Edits to a nanobody directed at a Vigna cold-shock domain protein

The starting design is a 121-residue nanobody (VHH) modelled against the β-strands and adjoining loops of a cold-shock domain (CSD)-containing protein from Vigna. Every structure and every effect on binding described here comes from computation rather than experiment. Residues are numbered sequentially along each chain, not by an antibody scheme.

Target: MADTPRSKGTVKWFNQDKGFGFITPQDGSSDVFVHYTAIRSDGYRSLTDGQSVEYLIVYENDGRPSAVDVTLATTGDVTSATTGEVTPATTGEVTPAV

Starting design: QVQLQESGGGLVQAGGSLRLSCAASGRSFKPISMGWYRQAPGKERELVATIDSEGGTRYADSVRGRFTIARDNAKNTVYLQMNSLNPEDTAVYYCNADIWGIVPLGYYEYWGQGTQVTVSS

Predicted starting complex, target first:
Amino acid sequence: MADTPRSKGTVKWFNQDKGFGFITPQDGSSDVFVHYTAIRSDGYRSLTDGQSVEYLIVYENDGRPSAVDVTLATTGDVTSATTGEVTPATTGEVTPAV
Amino acid sequence: QVQLQESGGGLVQAGGSLRLSCAASGRSFKPISMGWYRQAPGKERELVATIDSEGGTRYADSVRGRFTIARDNAKNTVYLQMNSLNPEDTAVYYCNADIWGIVPLGYYEYWGQGTQVTVSS
């Protein structure tokens, strides 16, 4: 069990040729930088746009957030919640059309 | 704001060499990555070489062993040494920088305007 809560987010984009990208945090905070070396992997270290991920945040000396120990979100965390909730937004529609 | 200015392009005979330079000016010159792309007529822009903030380099297979990317942080400049040029290297070469800025916080990608390299047979 991790002592520090892991952050959750969605890969905003990842450039496989350059080996870095950004994660959009689930909580709406600022995008988090991810370098391929931070991806926990038994093999190929890459991410796909739109993937759900878990990670730890560290901050550069200037306050920029970076991800470390990045893993793909498990099916239980993302698939069961997200797939089962494919219809409206979590707390109803944010659009007041109704 | 970062501005990138390429130089060193031109016409060269096959088998010859050129050295491209890309000078960066502006705030926050510590890019995540800098590199060179090229675009030949009728083709898509392609990666040629990159260098990251730790000095790690990557090259397209077509230029490996012939081209060398290097960085001079004191001058805020990245270089591409191109040896053993052949006509297939003819293209516009673009400098590229990836900046993770803090005012405002965000990722910014910058491109130079390009420098023509023409290799005659």

The binder's Ile32 (CDR1), Trp100 and Tyr107 (both CDR3) cover an aromatic patch formed by target Trp13, Phe20, Phe22 and Phe33. Target Lys18 is held by the binder's Tyr37, Asn96, Asp98 and Glu109. The CDR3 tip lies along target residues 62–65, and Arg58 of CDR2 meets target Gln16 and Asp17. Each mutant is compared with the parent, the best design up to that point, and all edits are to the binder.

The first mutant is Asp98→Glu/Trp100→Tyr/Tyr107→Gln. On the target, Asp98 pairs with Lys18 and touches Phe20, Trp100 rests on Phe22, Phe33, Arg64 and Pro65, and Tyr107 covers Trp13, Phe20 and Phe22. The takeaway is that predicted binding deteriorates sharply. No reliable pose emerges, plausibly because shrinking one ring and removing another leaves the aromatic patch poorly covered.

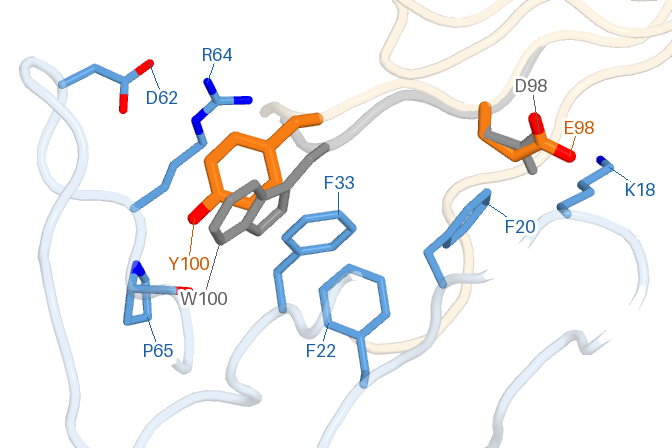
Trp100→Tyr and Asp98→Glu laid onto the parent's pose near target Lys18, Phe20, Phe22 and Phe33, with old side chains gray, new ones orange and target residues blue. Only one of the repeated predictions is pictured each time, with dashes for its possible hydrogen bonds; the text follows the consensus of the predictions, so the two can differ.

Trp100→Tyr/Tyr107→Glu replaces the same two rings, which share target Phe22, and leaves Asp98 alone. Introduced into this binder, the pair is a major predicted setback. The pose is again uncertain, so an edit at 98 is not needed for such a loss. A carboxylate probably suits the aromatic patch badly.

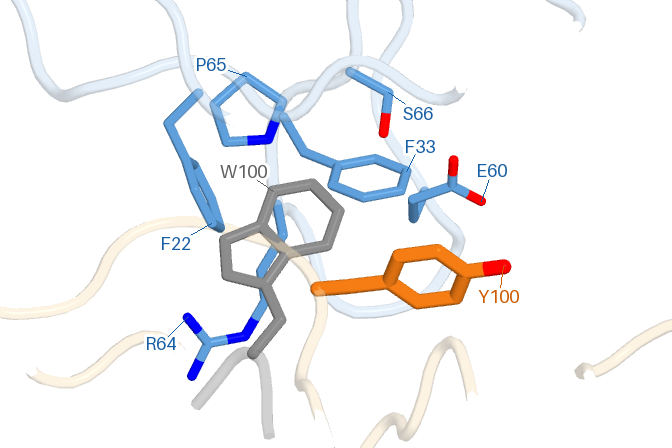
Trp100→Tyr with target Phe22, Phe33, Arg64 and Pro65.

Consider next Asn96→Tyr/Asp98→Ala, which replaces a hydrogen-bond partner and a salt-bridge partner of target Lys18. It is predicted to hurt binding. The model cannot place the mutant with confidence, and the lysine has probably lost part of its polar surroundings.

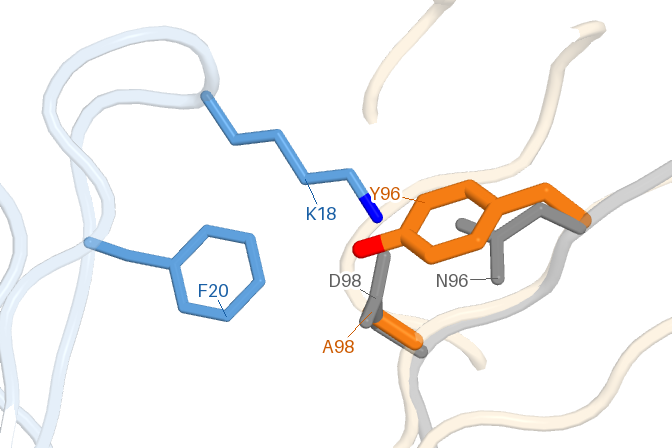
Asp98→Ala and Asn96→Tyr laid onto the parent's pose beside target Lys18 and Phe20.

Asp98→Glu/Tyr107→Leu lengthens an acid paired with target Lys18 and swaps the ring over target Trp13, Phe20 and Phe22 for a branched chain. With these edits, computed binding suffers, and no dependable pose is found. Keeping charge and hydrophobicity appears insufficient, so reach or flat shape may also matter.

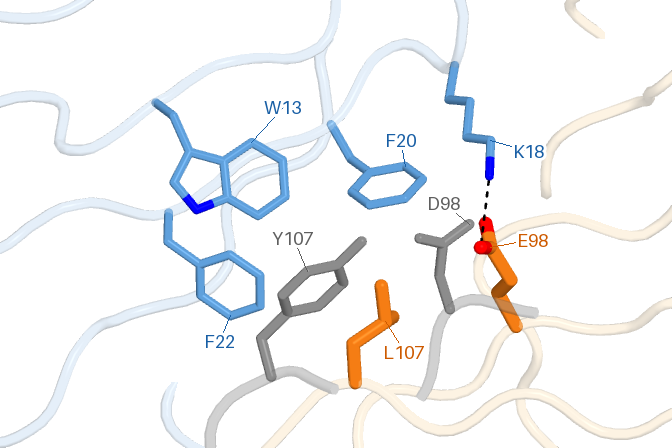
Tyr107→Leu and Asp98→Glu with target Trp13, Lys18, Phe20 and Phe22.

In Arg58→Tyr/Val103→Ser, the outgoing arginine hydrogen-bonds to the backbone of target Gln16 and Asp17 and lies against Asp17, while the valine has no lasting contact. According to the prediction, this mutant binds better than the parent, which it replaces. Tyr58 rests on Asp17 without those hydrogen bonds, and Ser103 stays off the target. The pose moves, costing Trp100 its backbone bond to target Arg64 and Ile102 its packing on target Asp62. A ring may fit the Asp17 loop better, although neither edit is tested alone.

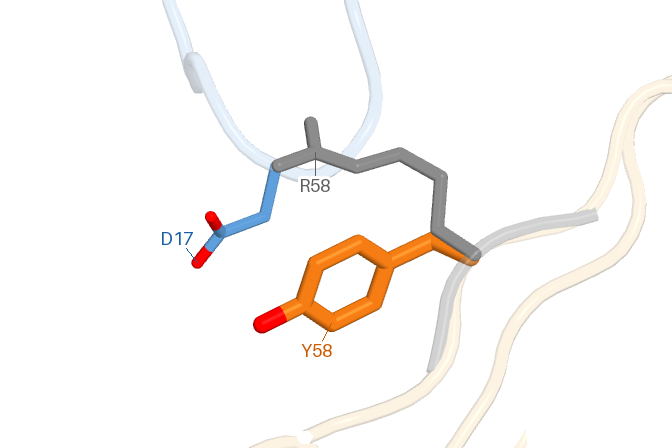
Arg58→Tyr beside target Asp17, with the old binder laid onto the new pose.

Gly56→Phe/Gly101→Asp/Gly106→Glu adds side chains at three glycines that have no steady hold on the target. The upshot is that predicted binding holds about steady, and the parent is kept. In a shifted pose, Phe56 meets target His35 and both acids remain free. The binder's Asp52 also bonds to His35, while Ser33 and Trp100 gain target Phe20 and Phe33, respectively. These added contacts bring no evident net benefit.

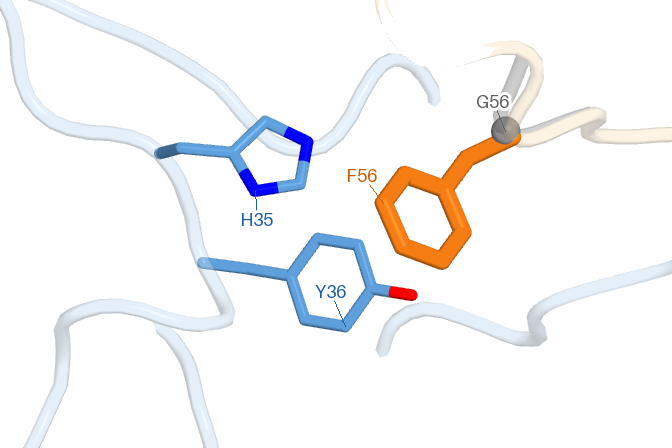
Gly56→Phe near target His35 and Tyr36, with the old binder laid onto the new pose.

Pro31→Ile/Gly56→Phe/Pro104→Arg likewise edits positions with no regular target contact. In this binder, the set is a predicted improvement, and it becomes the parent. The pose changes, and Phe56 now lies against target Lys18 and Tyr36. The binder's Lys30 reaches target Asp62, and Asp52 bonds to target His35. Ile31 and Arg104 make no steady contact. Since Phe56 also appeared in the preceding mutant, any benefit probably depends on its placement, which removing the prolines may influence.

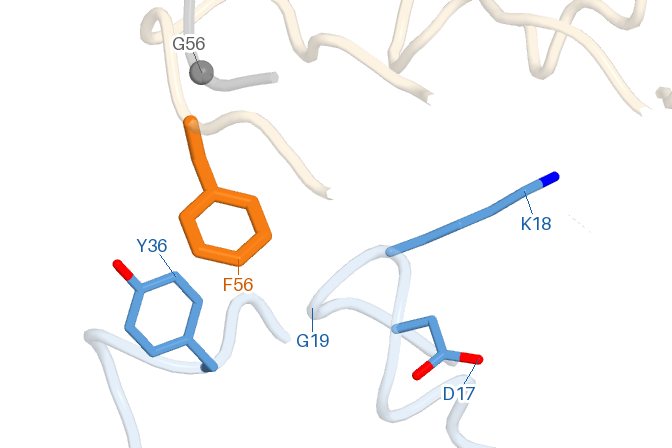
Gly56→Phe with target Asp17, Lys18, Gly19 and Tyr36.

Next is Lys30→Thr/Ser33→Arg/Phe56→Met. On the target, Lys30 touches Asp62, Ser33 touches Phe20, and Phe56 spans Lys18 and Tyr36. The edits are predicted to hurt binding badly. Thr30 gains a hydrogen bond to Asp62, but Met56 only grazes Tyr36 and Arg33 brings a positive charge against Lys18. As the binder repositions, its Tyr37 and Leu47 lose that lysine. Charge repulsion and the missing ring are both plausible causes.

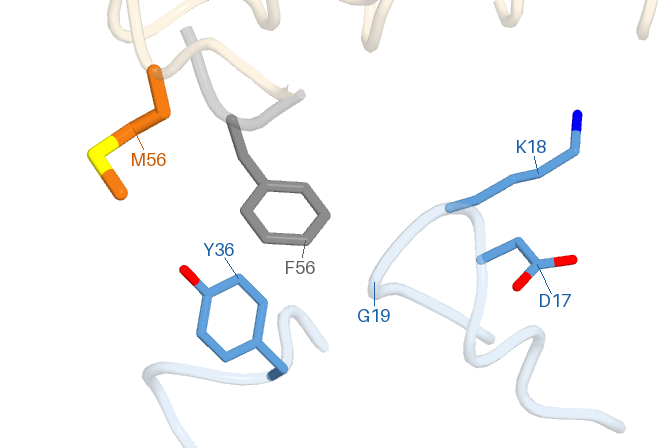
Phe56→Met with target Asp17, Lys18, Gly19 and Tyr36.

Asp98→Phe/Trp100→Phe alters an acid that pairs with target Lys18 and a ring that now contacts target Phe22, Asp62, Arg64 and Pro65. As for predicted binding, it suffers severely. No credible pose results. Phenylalanine can neither form the salt bridge nor match the area of tryptophan, which may explain the loss.

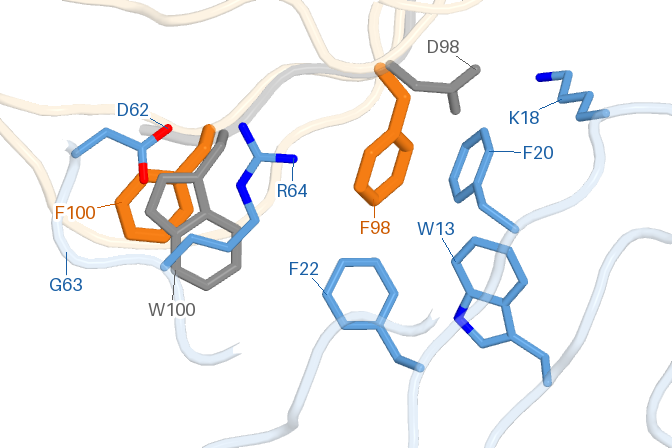
Trp100→Phe and Asp98→Phe laid onto the parent's pose near target Trp13, Lys18, Phe20 and Phe22.

Phe56→Asn/Ile102→Asn puts amides in place of the ring on target Lys18 and Tyr36 and an isoleucine that just brushes target Asp62. The prediction has this mutant binding far worse than the parent. The pose shifts, with Asn56 only skimming target His35 and Tyr36, and Asn102 skimming target Arg64. The binder's Lys30 trades target Asp62 for a salt bridge with Glu60. That new charge pair seemingly cannot offset the lost nonpolar packing.

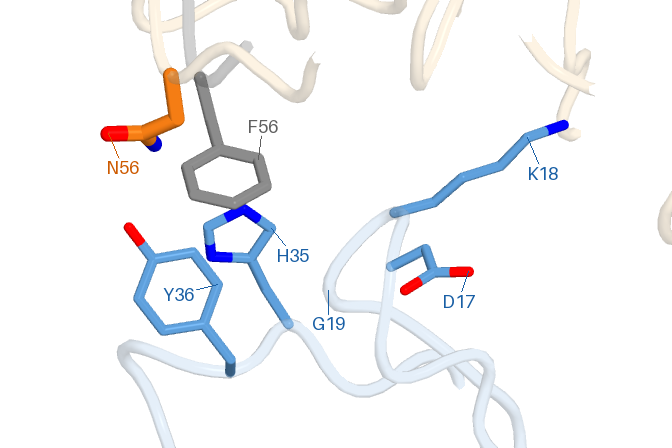
Phe56→Asn with target Lys18, His35 and Tyr36.

Ser33→Gly/Glu109→Gln removes the side chain touching target Phe20 and neutralizes an acid paired with target Lys18. The result is that computed binding deteriorates greatly. In the altered pose, Gly33 has no steady contact, Gln109 hardly reaches the lysine, and the binder's Leu47 loses it. Glutamine is close to glutamate in size, so the missing charge is a likely contributor, as is the gap at 33.

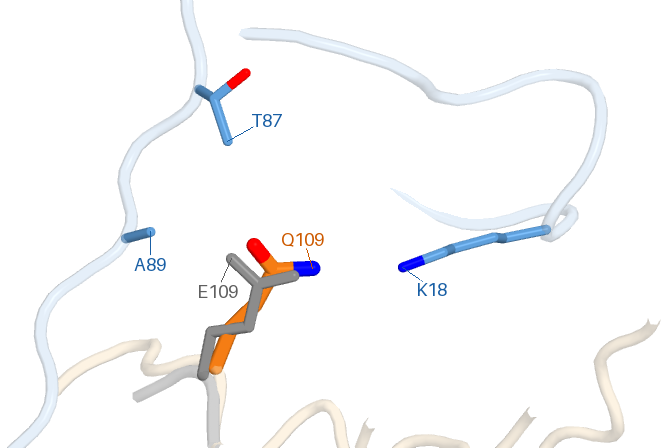
Glu109→Gln near target Lys18, with the old binder laid onto the new pose.

Ile32→Leu/Ser33→Thr/Tyr107→His acts on the target's aromatic patch, where Ile32 touches Phe20 and Phe33, Ser33 touches Phe20, and Tyr107 touches Trp13 and Phe22. Introduced together, these edits are a large predicted setback. The pose is unresolved. Although each edit is fairly conservative, different branching at 32 or a smaller, more polar ring at 107 could spoil a close fit.

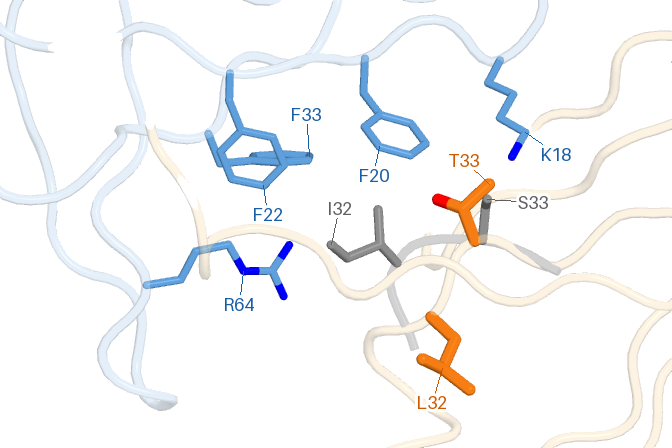
Ile32→Leu and Ser33→Thr laid onto the parent's pose near target Phe20, Phe22 and Phe33.

Turning to Ser33→Ala/Tyr58→Trp/Ile102→Asn, the old residues touch target Phe20, Asp17 and, faintly, Asp62, respectively. The combination is predicted to weaken binding. Trp58 still rests on Asp17, but Ala33 scarcely meets Phe20 and Asn102 loses contact. The binder's Lys30 and Leu47 release Asp62 and Asp17. The larger ring finds no new partner, while packing elsewhere seems to thin.

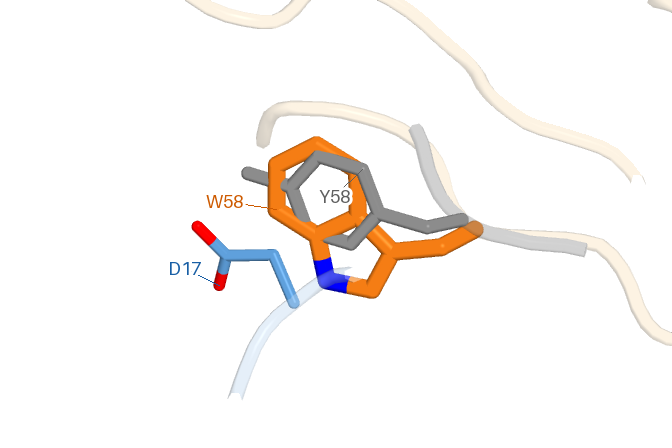
Tyr58→Trp beside target Asp17.

Ser33→Thr/Tyr58→Arg/Gly106→Asp edits the residues on target Phe20 and Asp17, along with a glycine that has no stable contact. Here, modelled binding suffers heavily. Thr33 keeps Phe20, Arg58 touches Asp17 and bonds to the backbone of target Gln16, and Asp106 finds no partner. The pose moves, separating the binder's Tyr37 from target Lys18. Lys30 forms a salt bridge with target Asp62 but also approaches the like-charged Arg64. The disturbed lysine site may outweigh the new polar bonds.

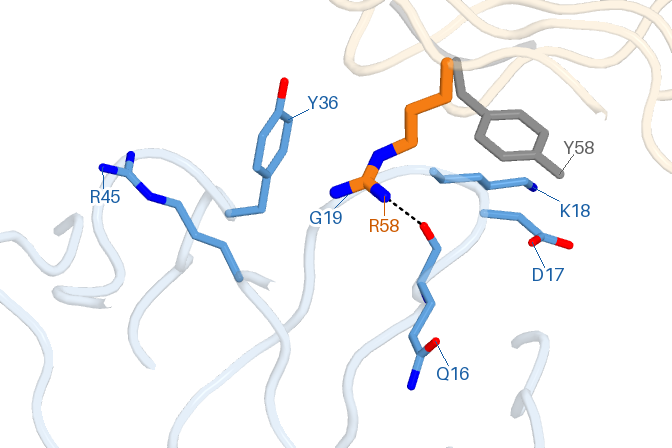
Tyr58→Arg near target Gln16, Asp17 and Lys18, with the old binder laid onto the new pose.

Ser33→Thr/Gly106→Glu again changes the serine on target Phe20 and the non-contacting glycine, this time retaining Tyr58. By the prediction, the mutant binds much worse than the parent. Thr33 stays on Phe20 and Glu106 makes no contact. In a displaced pose, the binder's Leu47 and Thr50 lose target Lys18, although Asp98 gains packing there. Glycine may help shape CDR3, but Glu106 appeared earlier in a neutral mutant, so any penalty would depend on context.

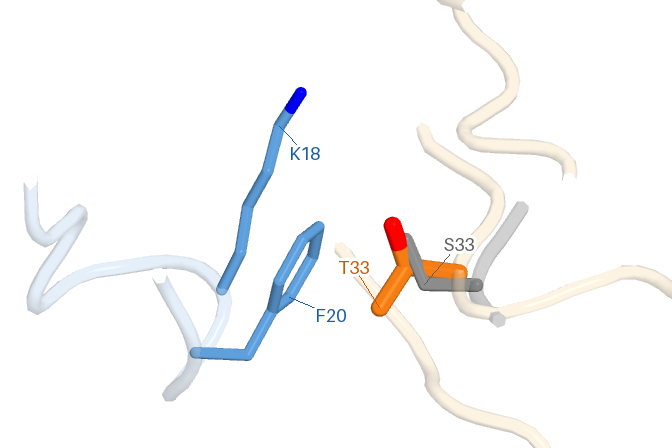
Ser33→Thr with target Lys18 and Phe20.

Ser33→Thr/Glu54→Gly/Gly101→Asp combines the same edit at target Phe20 with two at positions lacking steady contact. The takeaway is that predicted binding improves, and this mutant becomes the parent. Thr33 packs against Phe20, while Gly54 and Asp101 stay clear of the target. The binder's Leu105 gains target Gly63, and Trp100 leaves target Phe22. These contacts do not readily explain the gain. Thr33 is evidently compatible with a favorable prediction, which casts more suspicion on the acids at 106 in the two preceding mutants.

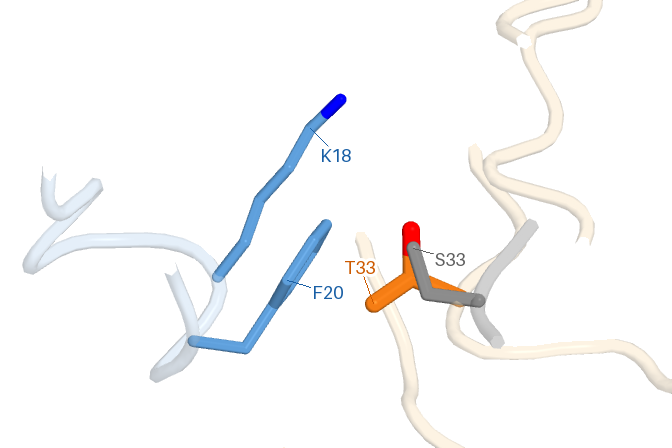
Ser33→Thr beside target Lys18 and Phe20.

Ile32→Phe/Thr33→Tyr/Tyr107→Ile puts rings at two CDR1 positions touching target Phe20 and removes the ring over target Trp13, Phe20 and Phe22. In this binder, the exchange is a severe predicted setback. No trustworthy pose is obtained. The new rings may crowd the patch, and isoleucine probably cannot cover it as tyrosine does.

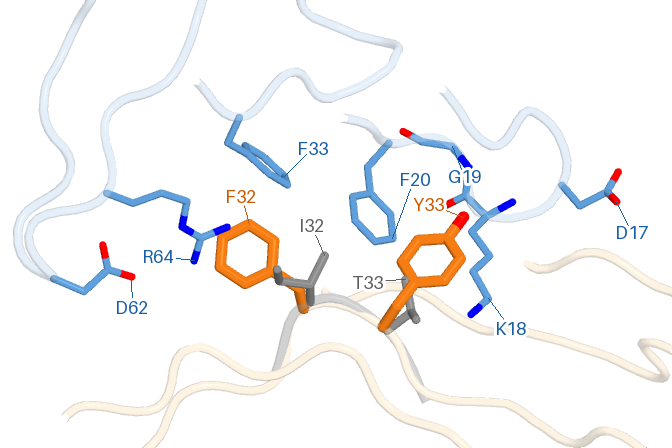
Thr33→Tyr and Ile32→Phe laid onto the parent's pose near target Lys18, Phe20 and Phe33.

The best design overall carries Pro31→Ile/Ser33→Thr/Glu54→Gly/Gly56→Phe/Arg58→Tyr/Gly101→Asp/Val103→Ser/Pro104→Arg. It is predicted to bind far better than the starting design, with a confidently modelled interface.

Final design: QVQLQESGGGLVQAGGSLRLSCAASGRSFKIITMGWYRQAPGKERELVATIDSGGFTYYADSVRGRFTIARDNAKNTVYLQMNSLNPEDTAVYYCNADIWDISRLGYYEYWGQGTQVTVSS

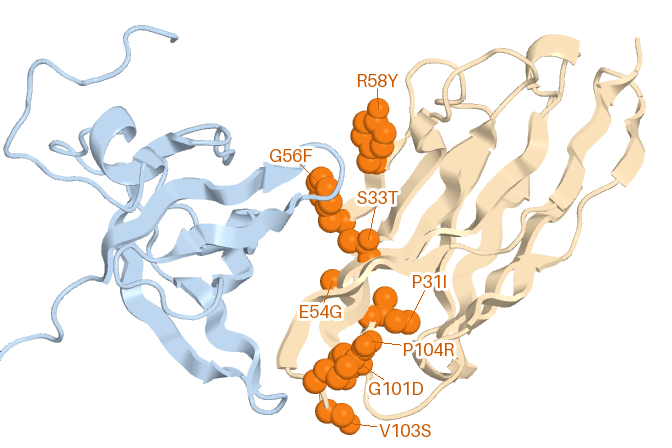
The final complex, with the target pale blue, the binder pale orange and side chains that differ from the start as orange spheres.

The predictions favor a binder that surrounds target Lys18 and covers the neighboring aromatic patch, although every inference rests on combined edits. The lysine is served by acids at binder positions 98 and 109 and by hydrogen bonds from Tyr37 and Asn96. The patch favors the binder's Tyr107 and Ile32, with a small hydroxyl-bearing residue at 33. Trp100 supplies a large ring along target residues 62–65, flanked by Ile102 and Leu105. In CDR2, the favored arrangement has Phe56 against target Lys18 and Tyr36, Tyr58 on target Asp17, and Asp52 bonded to target His35.

The predictions disfavor mutants that shrink or remove the rings at binder positions 56, 100 and 107, alter the acids around target Lys18, or place bulk or positive charge at binder position 33. An acid at 106 and asparagine at 102 also warrant caution. Extra hydrogen bonds or salt bridges at the rim do not appear to compensate for disturbing the lysine site or losing ring contacts.